# Side-chain swaps in a minibinder against HlyU

The target is the transcriptional activator HlyU from Pseudomonadota.

Target sequence: MSLFSKLFGGASGRAKTPEAEPEEYKGFAIHPAPIEESGRWRVAARIEKQVDGEDKVHQLIRADTLDSRDAATEASVNKAKQMIDEQGERLFG

Starting binder sequence: SEEEREYYDAIDRIQDLFFKYQKNGKNRKAYRALKKILELLLSKSEKKRKEALKFAKELLKNQ

In silico complex, binder last:
Amino acid sequence: MSLFSKLFGGASGRAKTPEAEPEEYKGFAIHPAPIEESGRWRVAARIEKQVDGEDKVHQLIRADTLDSRDAATEASVNKAKQMIDEQGERLFG
Amino acid sequence: SEEEREYYDAIDRIQDLFFKYQKNGKNRKAYRALKKILELLLSKSEKKRKEALKFAKELLKNQ
């Protein structure tokens, strides 16, 4: 399996699956995107914001895994909010 | 797979170091090196991702 295949599914011919609506937080858009890993779900999210006319993206990926996708989704959003609170736009480096 | 787990774990650990250097000080060399490693780990090129994983593992071993 490719090291990157689970993170980059956007160009798939099956892009008809509805994506969960992003949650807005302090001007950031949070797209929860937990990663399935051997029957568990890794905490992950894509965090986006337009800064000075540029679309900035941060890929949040954690070591934590949970038994359910819904739990991982909730954890991913909560962790993204924590990172936004701590770093602000420094998330984008 | 084991390689996949190592890949995601490396990203997590390098991100933690990246933000620690960003938060705790002005060690620009370490900050820039970590930023570059993260960019390569998230590259669309599988070759670059595999090479970056090797560098990340070496960097983390020196901790």

All structures and binding outcomes described here are computed predictions, not laboratory measurements.

## The middle and far end of the first helix

Q: Trial 1 makes the swap D12A in the binder's first helix. Asp12 lies against target Arg62 and Ala63, forming a salt bridge with the arginine and a hydrogen bond to the alanine's backbone. How does the variant compare with the start?

A: It is predicted to bind far better and becomes the best design so far. Ala12 touches both residues without either polar bond. The binder shifts, bringing its Glu4 and Tyr8 against target Phe4. A small, uncharged side chain may let the helix settle more comfortably.

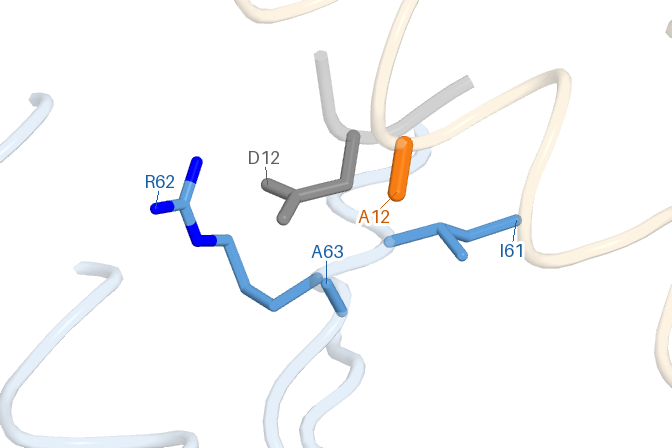
D12A beside target Ile61, Arg62 and Ala63, with the old side chain in gray, the new one in orange and target residues in blue. The close-ups each come from a single predicted structure, whose polar contacts are dashed; the discussion ignores those that don't recur across predictions.

Q: Binder Phe19 sits among target His58, Met83, Gln87 and Leu91. What does F19N do in trial 2?

A: The swap is predicted to destabilize the complex greatly and is dropped. The variant cannot be placed reliably on the target, so its contacts are unknown. Small, polar asparagine probably cannot replace a ring against methionine and leucine.

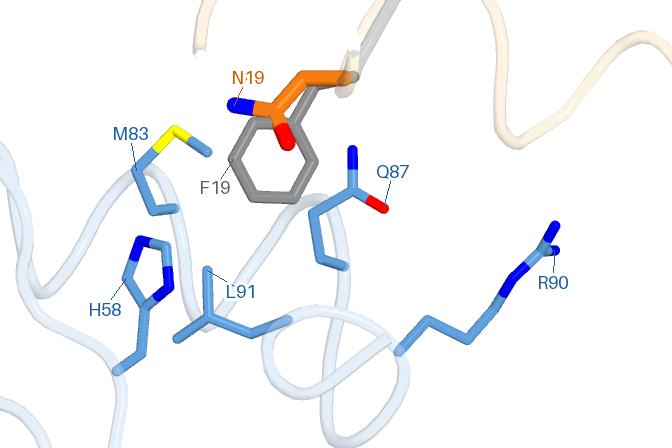
F19N laid onto the earlier design's pose, with target His58, Met83, Gln87, Arg90 and Leu91.

Q: Trial 3 introduces I11W where binder Ile11 rests on target Ile61. How does tryptophan fare?

A: It is computed to be highly unfavorable, so Ile11 stays. Trp11 reaches target Leu7 and Gln59 as well as Ile61, but the binder moves, and its Glu4, Tyr7 and Tyr8 lose interactions with target Phe4. The bulky ring seems to gain local contacts at the expense of the wider fit.

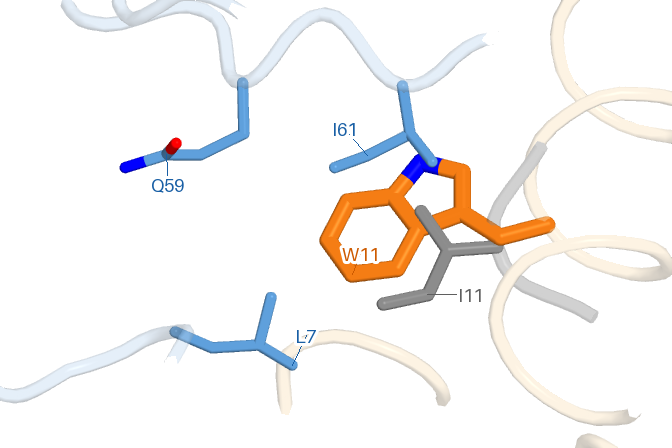
I11W with target Leu7, Gln59 and Ile61.

Q: Binder Lys23 has no lasting contact with the target. What follows from K23R in trial 4?

A: The variant is predicted to bind better, and K23R joins D12A in the best design so far. Arg23 only grazes target Gln87 and Arg90, while a shift in pose brings binder Glu3 onto target Leu3 and binder Arg49 onto target Phe4. Other contacts are lost, leaving no clear explanation for the gain.

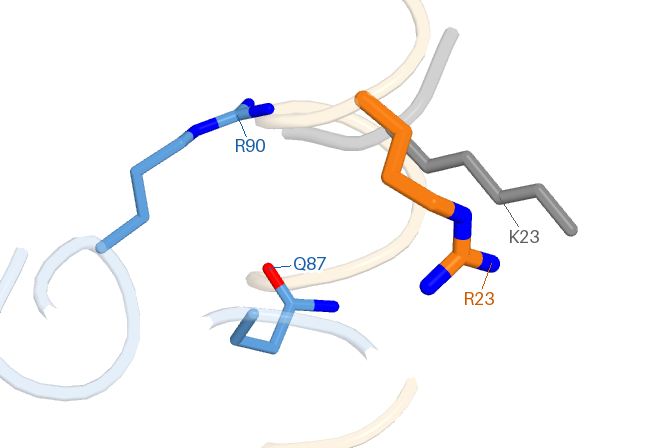
K23R near target Gln87 and Arg90.

## The target's chain ends and the strand around its Gln59

Q: Trial 5 combines E3Q/F18K. Binder Glu3 touches target Leu3, and binder Phe18 lies against Gly93, the target's last residue. What is the joint effect?

A: The pair is predicted to stabilize the complex, and both swaps are carried forward. Gln3 meets target Met1, and Lys18 donates a hydrogen bond to the backbone of target Gly93, which binder Lys35 now also touches. Lysine may suit the negative charge at the chain's end, but neither swap can be credited alone.

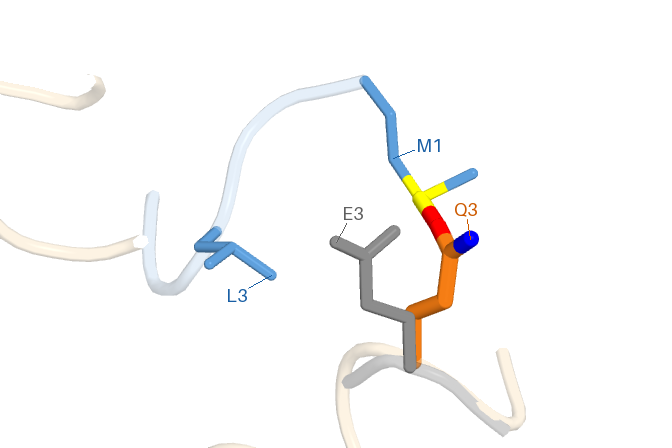
E3Q with target Met1 and Leu3.

Q: In the binder's second helix, Leu42 lightly brushes target Leu7, Phe8 and Gln59. How does L42R turn out in trial 6?

A: Predicted binding is worse, and leucine is retained. The new arginine lies along target Gln59 and hydrogen-bonds to its backbone. That bond may not repay the cost of placing a charge near nonpolar side chains.

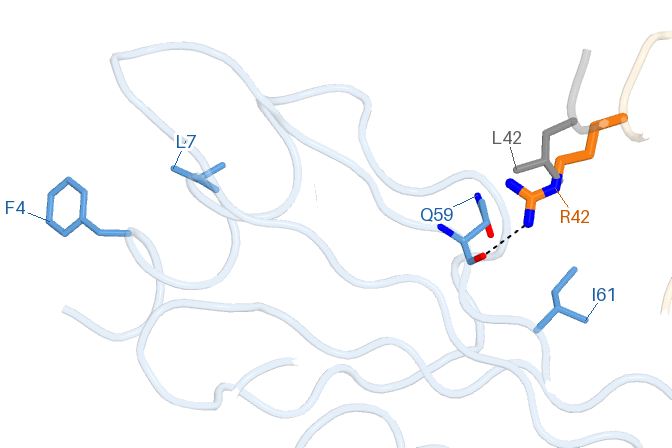
L42R with target Phe4, Leu7, Gln59 and Ile61.

Q: Binder Gln15 forms hydrogen bonds to the backbone of target Gln59 and Ile61. What happens with Q15G in trial 7?

A: This swap is computed to be unfavorable and is set aside. Gly15 makes no persistent contact with the target. Removing the side chain probably leaves a gap against the strand, and glycine's flexibility may also weaken the helix.

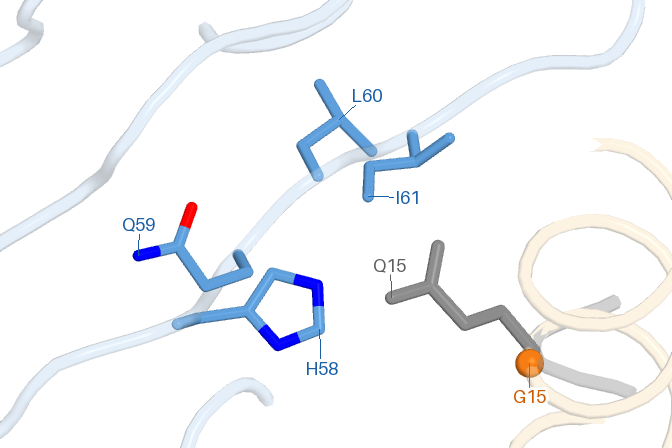
Q15G beside target His58, Gln59, Leu60 and Ile61.

## The surface around target His58

Q: Trial 8 applies F19N to the best design so far, which now includes Gln3, Lys18 and Arg23. Binder Phe19 still contacts target His58, Met83, Gln87 and Leu91. How does asparagine do in this setting?

A: Again the variant is predicted to bind far worse, and it is discarded. Asn19 hydrogen-bonds to target Gln87 but gives up the ring's packing. Binder Lys18 and Gln22 also lose their bonds to the target backbone, suggesting that the ring helps hold its neighbors in place.

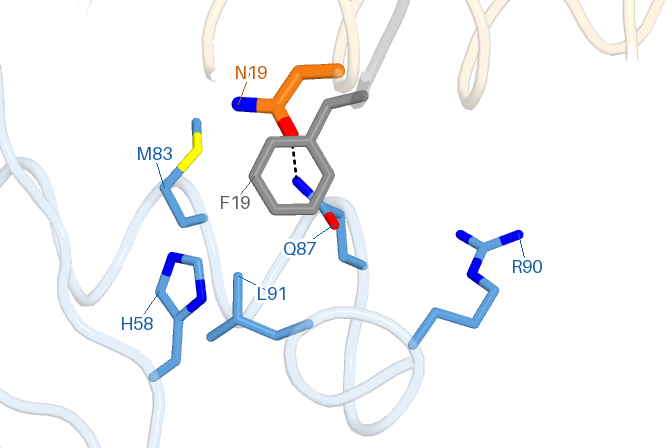
F19N among target His58, Met83, Gln87, Arg90 and Leu91.

Q: Trial 9 makes F19Y at the same site, where the binder's ring meets target His58, Met83, Gln87 and Leu91. What does the added hydroxyl do?

A: Predicted binding is about the same, so Phe19 remains. Tyr19 hydrogen-bonds to target His58 and nestles against that residue, Leu60, Met83 and Leu91. The shared aromatic ring likely supplies what matters, with the new bond adding no evident benefit.

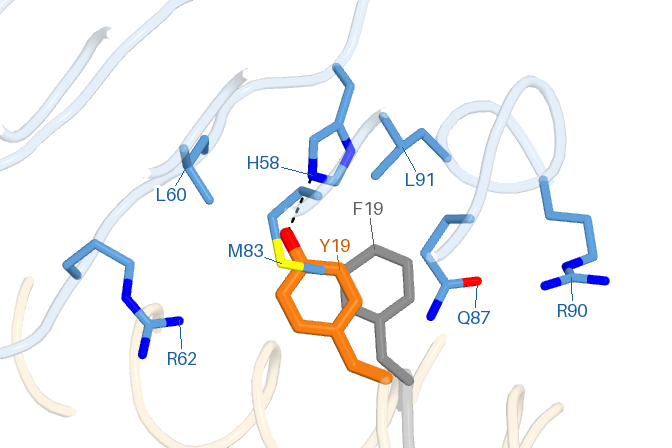
F19Y with target His58, Leu60, Arg62, Met83, Gln87, Arg90 and Leu91.

Q: In trial 10, Q15I replaces the binder glutamine that bonds to the backbone of target Gln59 and Ile61. How does isoleucine compare?

A: The swap is computed to be roughly neutral and is not adopted. Ile15 makes only light contact with target His58, Gln59 and Ile61, while binder Leu42 settles against Gln59. Since isoleucine is tolerated and glycine is not, some bulk or better helix support may make up for the missing hydrogen bonds.

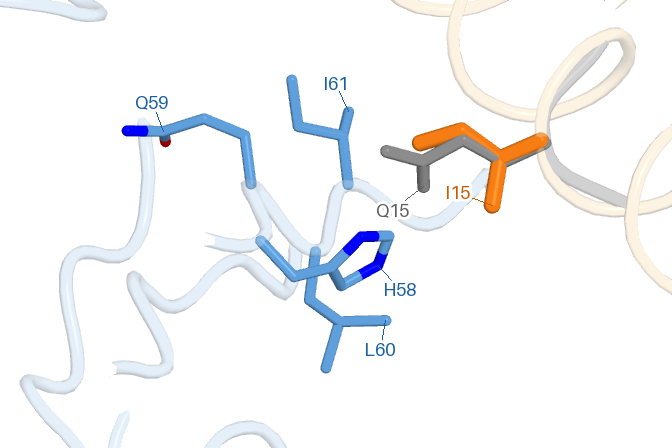
Q15I beside target His58, Gln59, Leu60 and Ile61.

Q: Trial 11 tests F19D, exchanging the binder ring that touches target His58, Met83, Gln87 and Leu91 for aspartate. What is the result?

A: Aspartate is predicted to destabilize the complex, and Phe19 stays. Asp19 hydrogen-bonds to target Gln87, and binder Lys18 loses its bond to target Gly93. Lost nonpolar packing is again the likely cause, though the contacts do not clearly explain why the penalty is smaller than with asparagine.

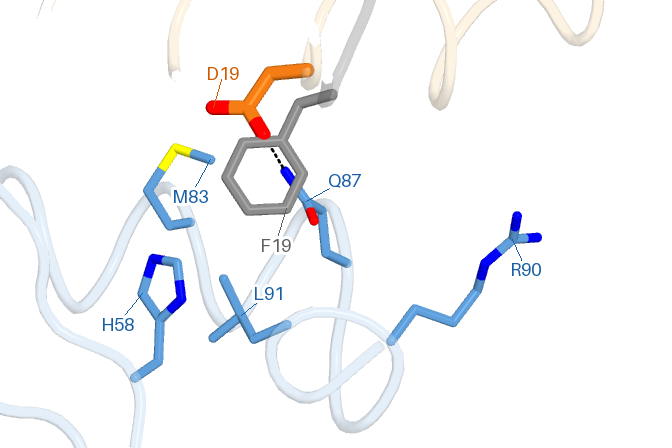
F19D among target His58, Met83, Gln87, Arg90 and Leu91.

## The binder's loop and the length of its first helix

Q: Binder Lys18 bonds to the backbone of target Gly93, and Ser43, in a binder loop, skims target Phe8. What does K18Q/S43T do in trial 12?

A: Together the swaps are computed to be strongly unfavorable, and neither is kept. Gln18 and Thr43 both lack a steady partner on the target. Losing the lysine's bond could matter, as could fitting a branched threonine into the loop, but this trial cannot separate the two.

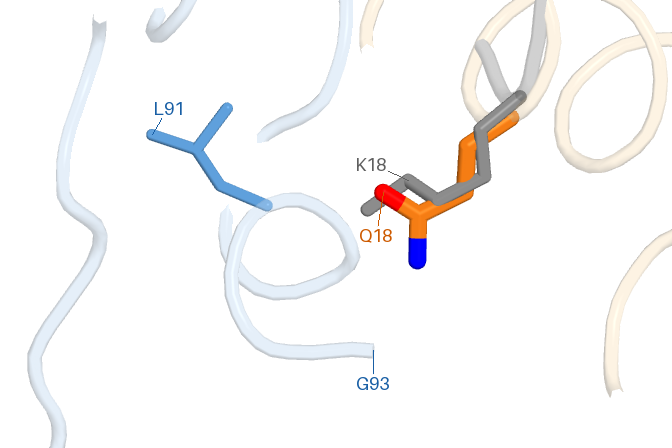
K18Q near target Leu91 and Gly93.

Q: Binder Tyr8 lies across target Ile35, Arg42 and Ile61. How does Y8Q fare in trial 13?

A: The variant is predicted to bind far worse, so tyrosine is retained. Gln8 still reaches target Ile35 and Arg42 and adds Leu3, but loses Ile61. Binder Ala12 also trades target Ala63 for Ile61. A narrow, polar amide probably covers this surface less well than a broad ring, even with a new hydrogen bond from binder Arg5 to target Ser38.

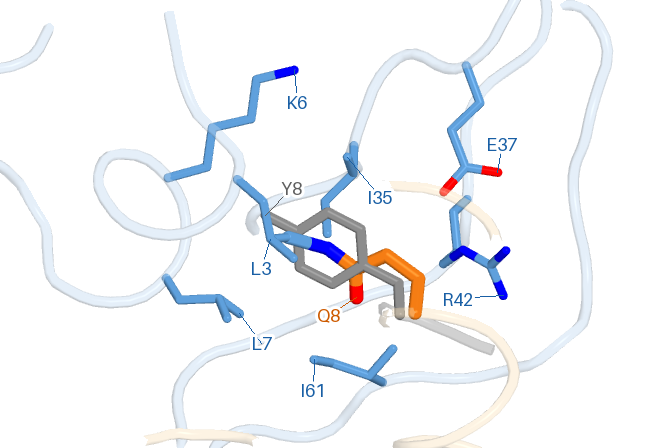
Y8Q with target Leu3, Lys6, Leu7, Ile35, Glu37, Arg42 and Ile61.

Q: Trial 14 introduces D16F where binder Asp16 forms a salt bridge with target Arg62. What is the effect?

A: The swap is predicted to destabilize the complex and is left out. Phe16 finds no stable contact, so a charge pair is apparently lost with nothing at that site to replace it. Binder Asp12 once paired with the same arginine, yet replacing it helped: the predicted worth of a salt bridge depends on its setting.

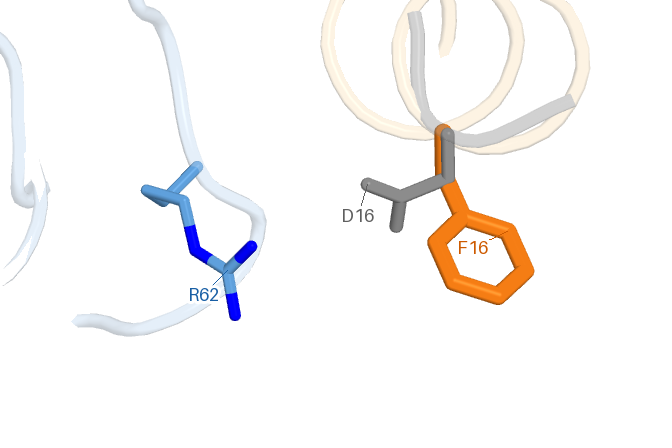
D16F beside target Arg62.

## The second and third helices

Q: Tyr31, in the binder's second helix, has only a glancing contact with target Gly93. What comes of Y31H in trial 15?

A: Computed binding is essentially unchanged, and Tyr31 stays. His31 touches target Gly93 just as lightly. This position probably lies too near the rim for the choice between these rings to matter much.

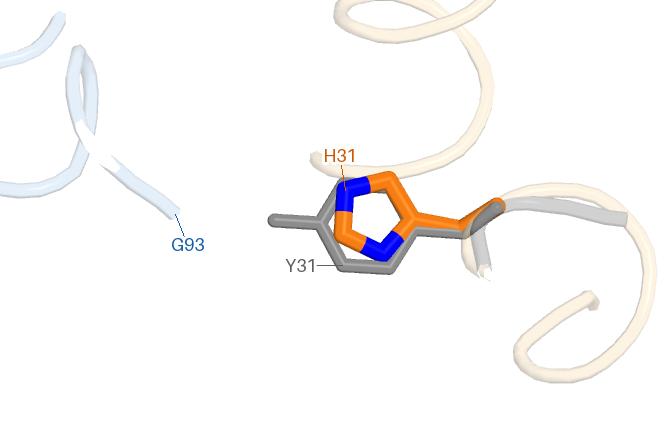
Y31H near target Gly93.

Q: Glu46, in the binder's third helix, brushes target Met1, Ser2 and Leu3. How does E46A compare in trial 16?

A: It is predicted to leave the complex about as stable as before and is not carried forward. Ala46 has no regular contact with the target, although nearby binder Lys44 gains one with target Phe4. The glutamate's faint contacts appear to contribute little.

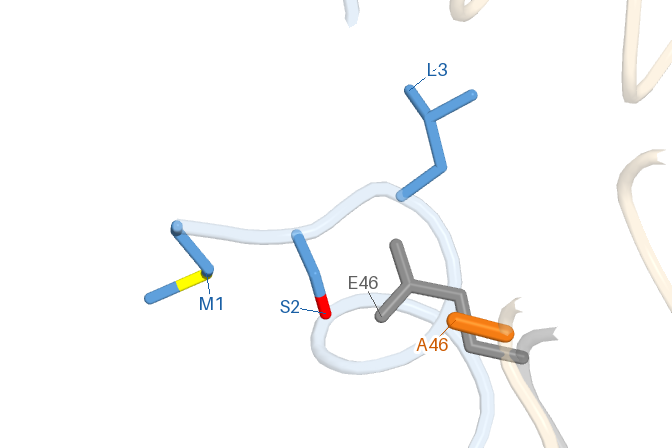
E46A with target Met1, Ser2 and Leu3.

## The sites at target Arg42 and Met83

Q: Trial 17 combines D9W/F19H. Binder Asp9 forms a salt bridge with target Arg42, and binder Phe19 rests among target His58, Met83, Gln87 and Leu91. How does the pair fare?

A: The variant is predicted to bind far worse, and both swaps are dropped. Trp9 makes no lasting contact, while His19 keeps only target Met83. The lost salt bridge and the smaller, more polar ring may each contribute, in unknown shares.

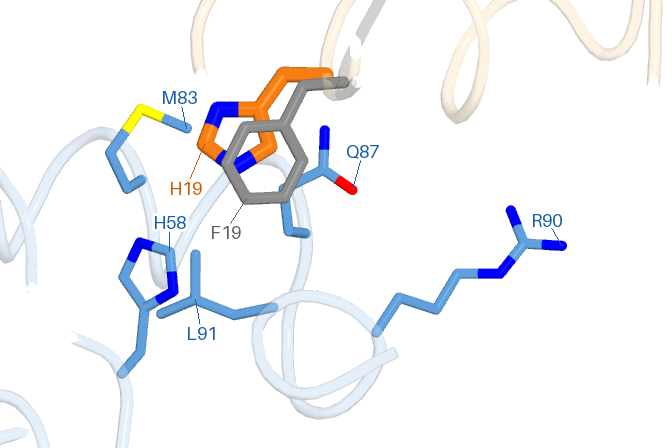
F19H among target His58, Met83, Gln87, Arg90 and Leu91.

## The interface as a whole

The best design overall carries E3Q/D12A/F18K/K23R and is predicted to bind far better than the start, with a confidently modelled interface.

Final binder sequence: SEQEREYYDAIARIQDLKFKYQRNGKNRKAYRALKKILELLLSKSEKKRKEALKFAKELLKNQ

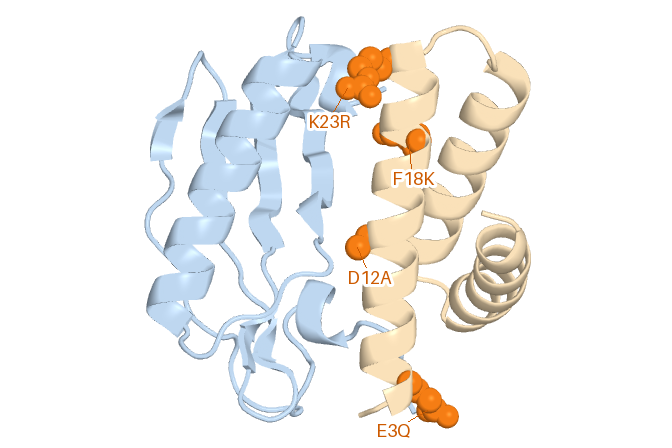
The whole final complex, with the target in pale blue, the binder in pale orange and side chains that differ from the start as orange spheres.

The predictions favor an interface carried mainly by the binder's first helix, with aromatic rings at positions 8 and 19. Tyr8 covers target Ile35, Arg42 and Ile61, while phenylalanine or tyrosine at 19 covers target His58, Met83 and Leu91. Between these anchors, they favor isoleucine over tryptophan at 11, alanine over aspartate at 12, and glutamine or isoleucine over glycine at 15.

Around that core, they favor binder Asp16 opposite target Arg62, and arginine over lysine at 23. Binder Gln3, Asp9 and Lys18 also appear in the favored design, facing target Met1, Arg42 and Gly93 respectively, though the evidence for them comes only from paired swaps. Binder positions 31 and 46 tolerate the swaps tried.

On these predictions, the things to avoid in a binder are smaller polar residues in place of either aromatic anchor, a bulky ring at 11, glycine at 15, a nonpolar ring in place of the acid at 16, and arginine at 42.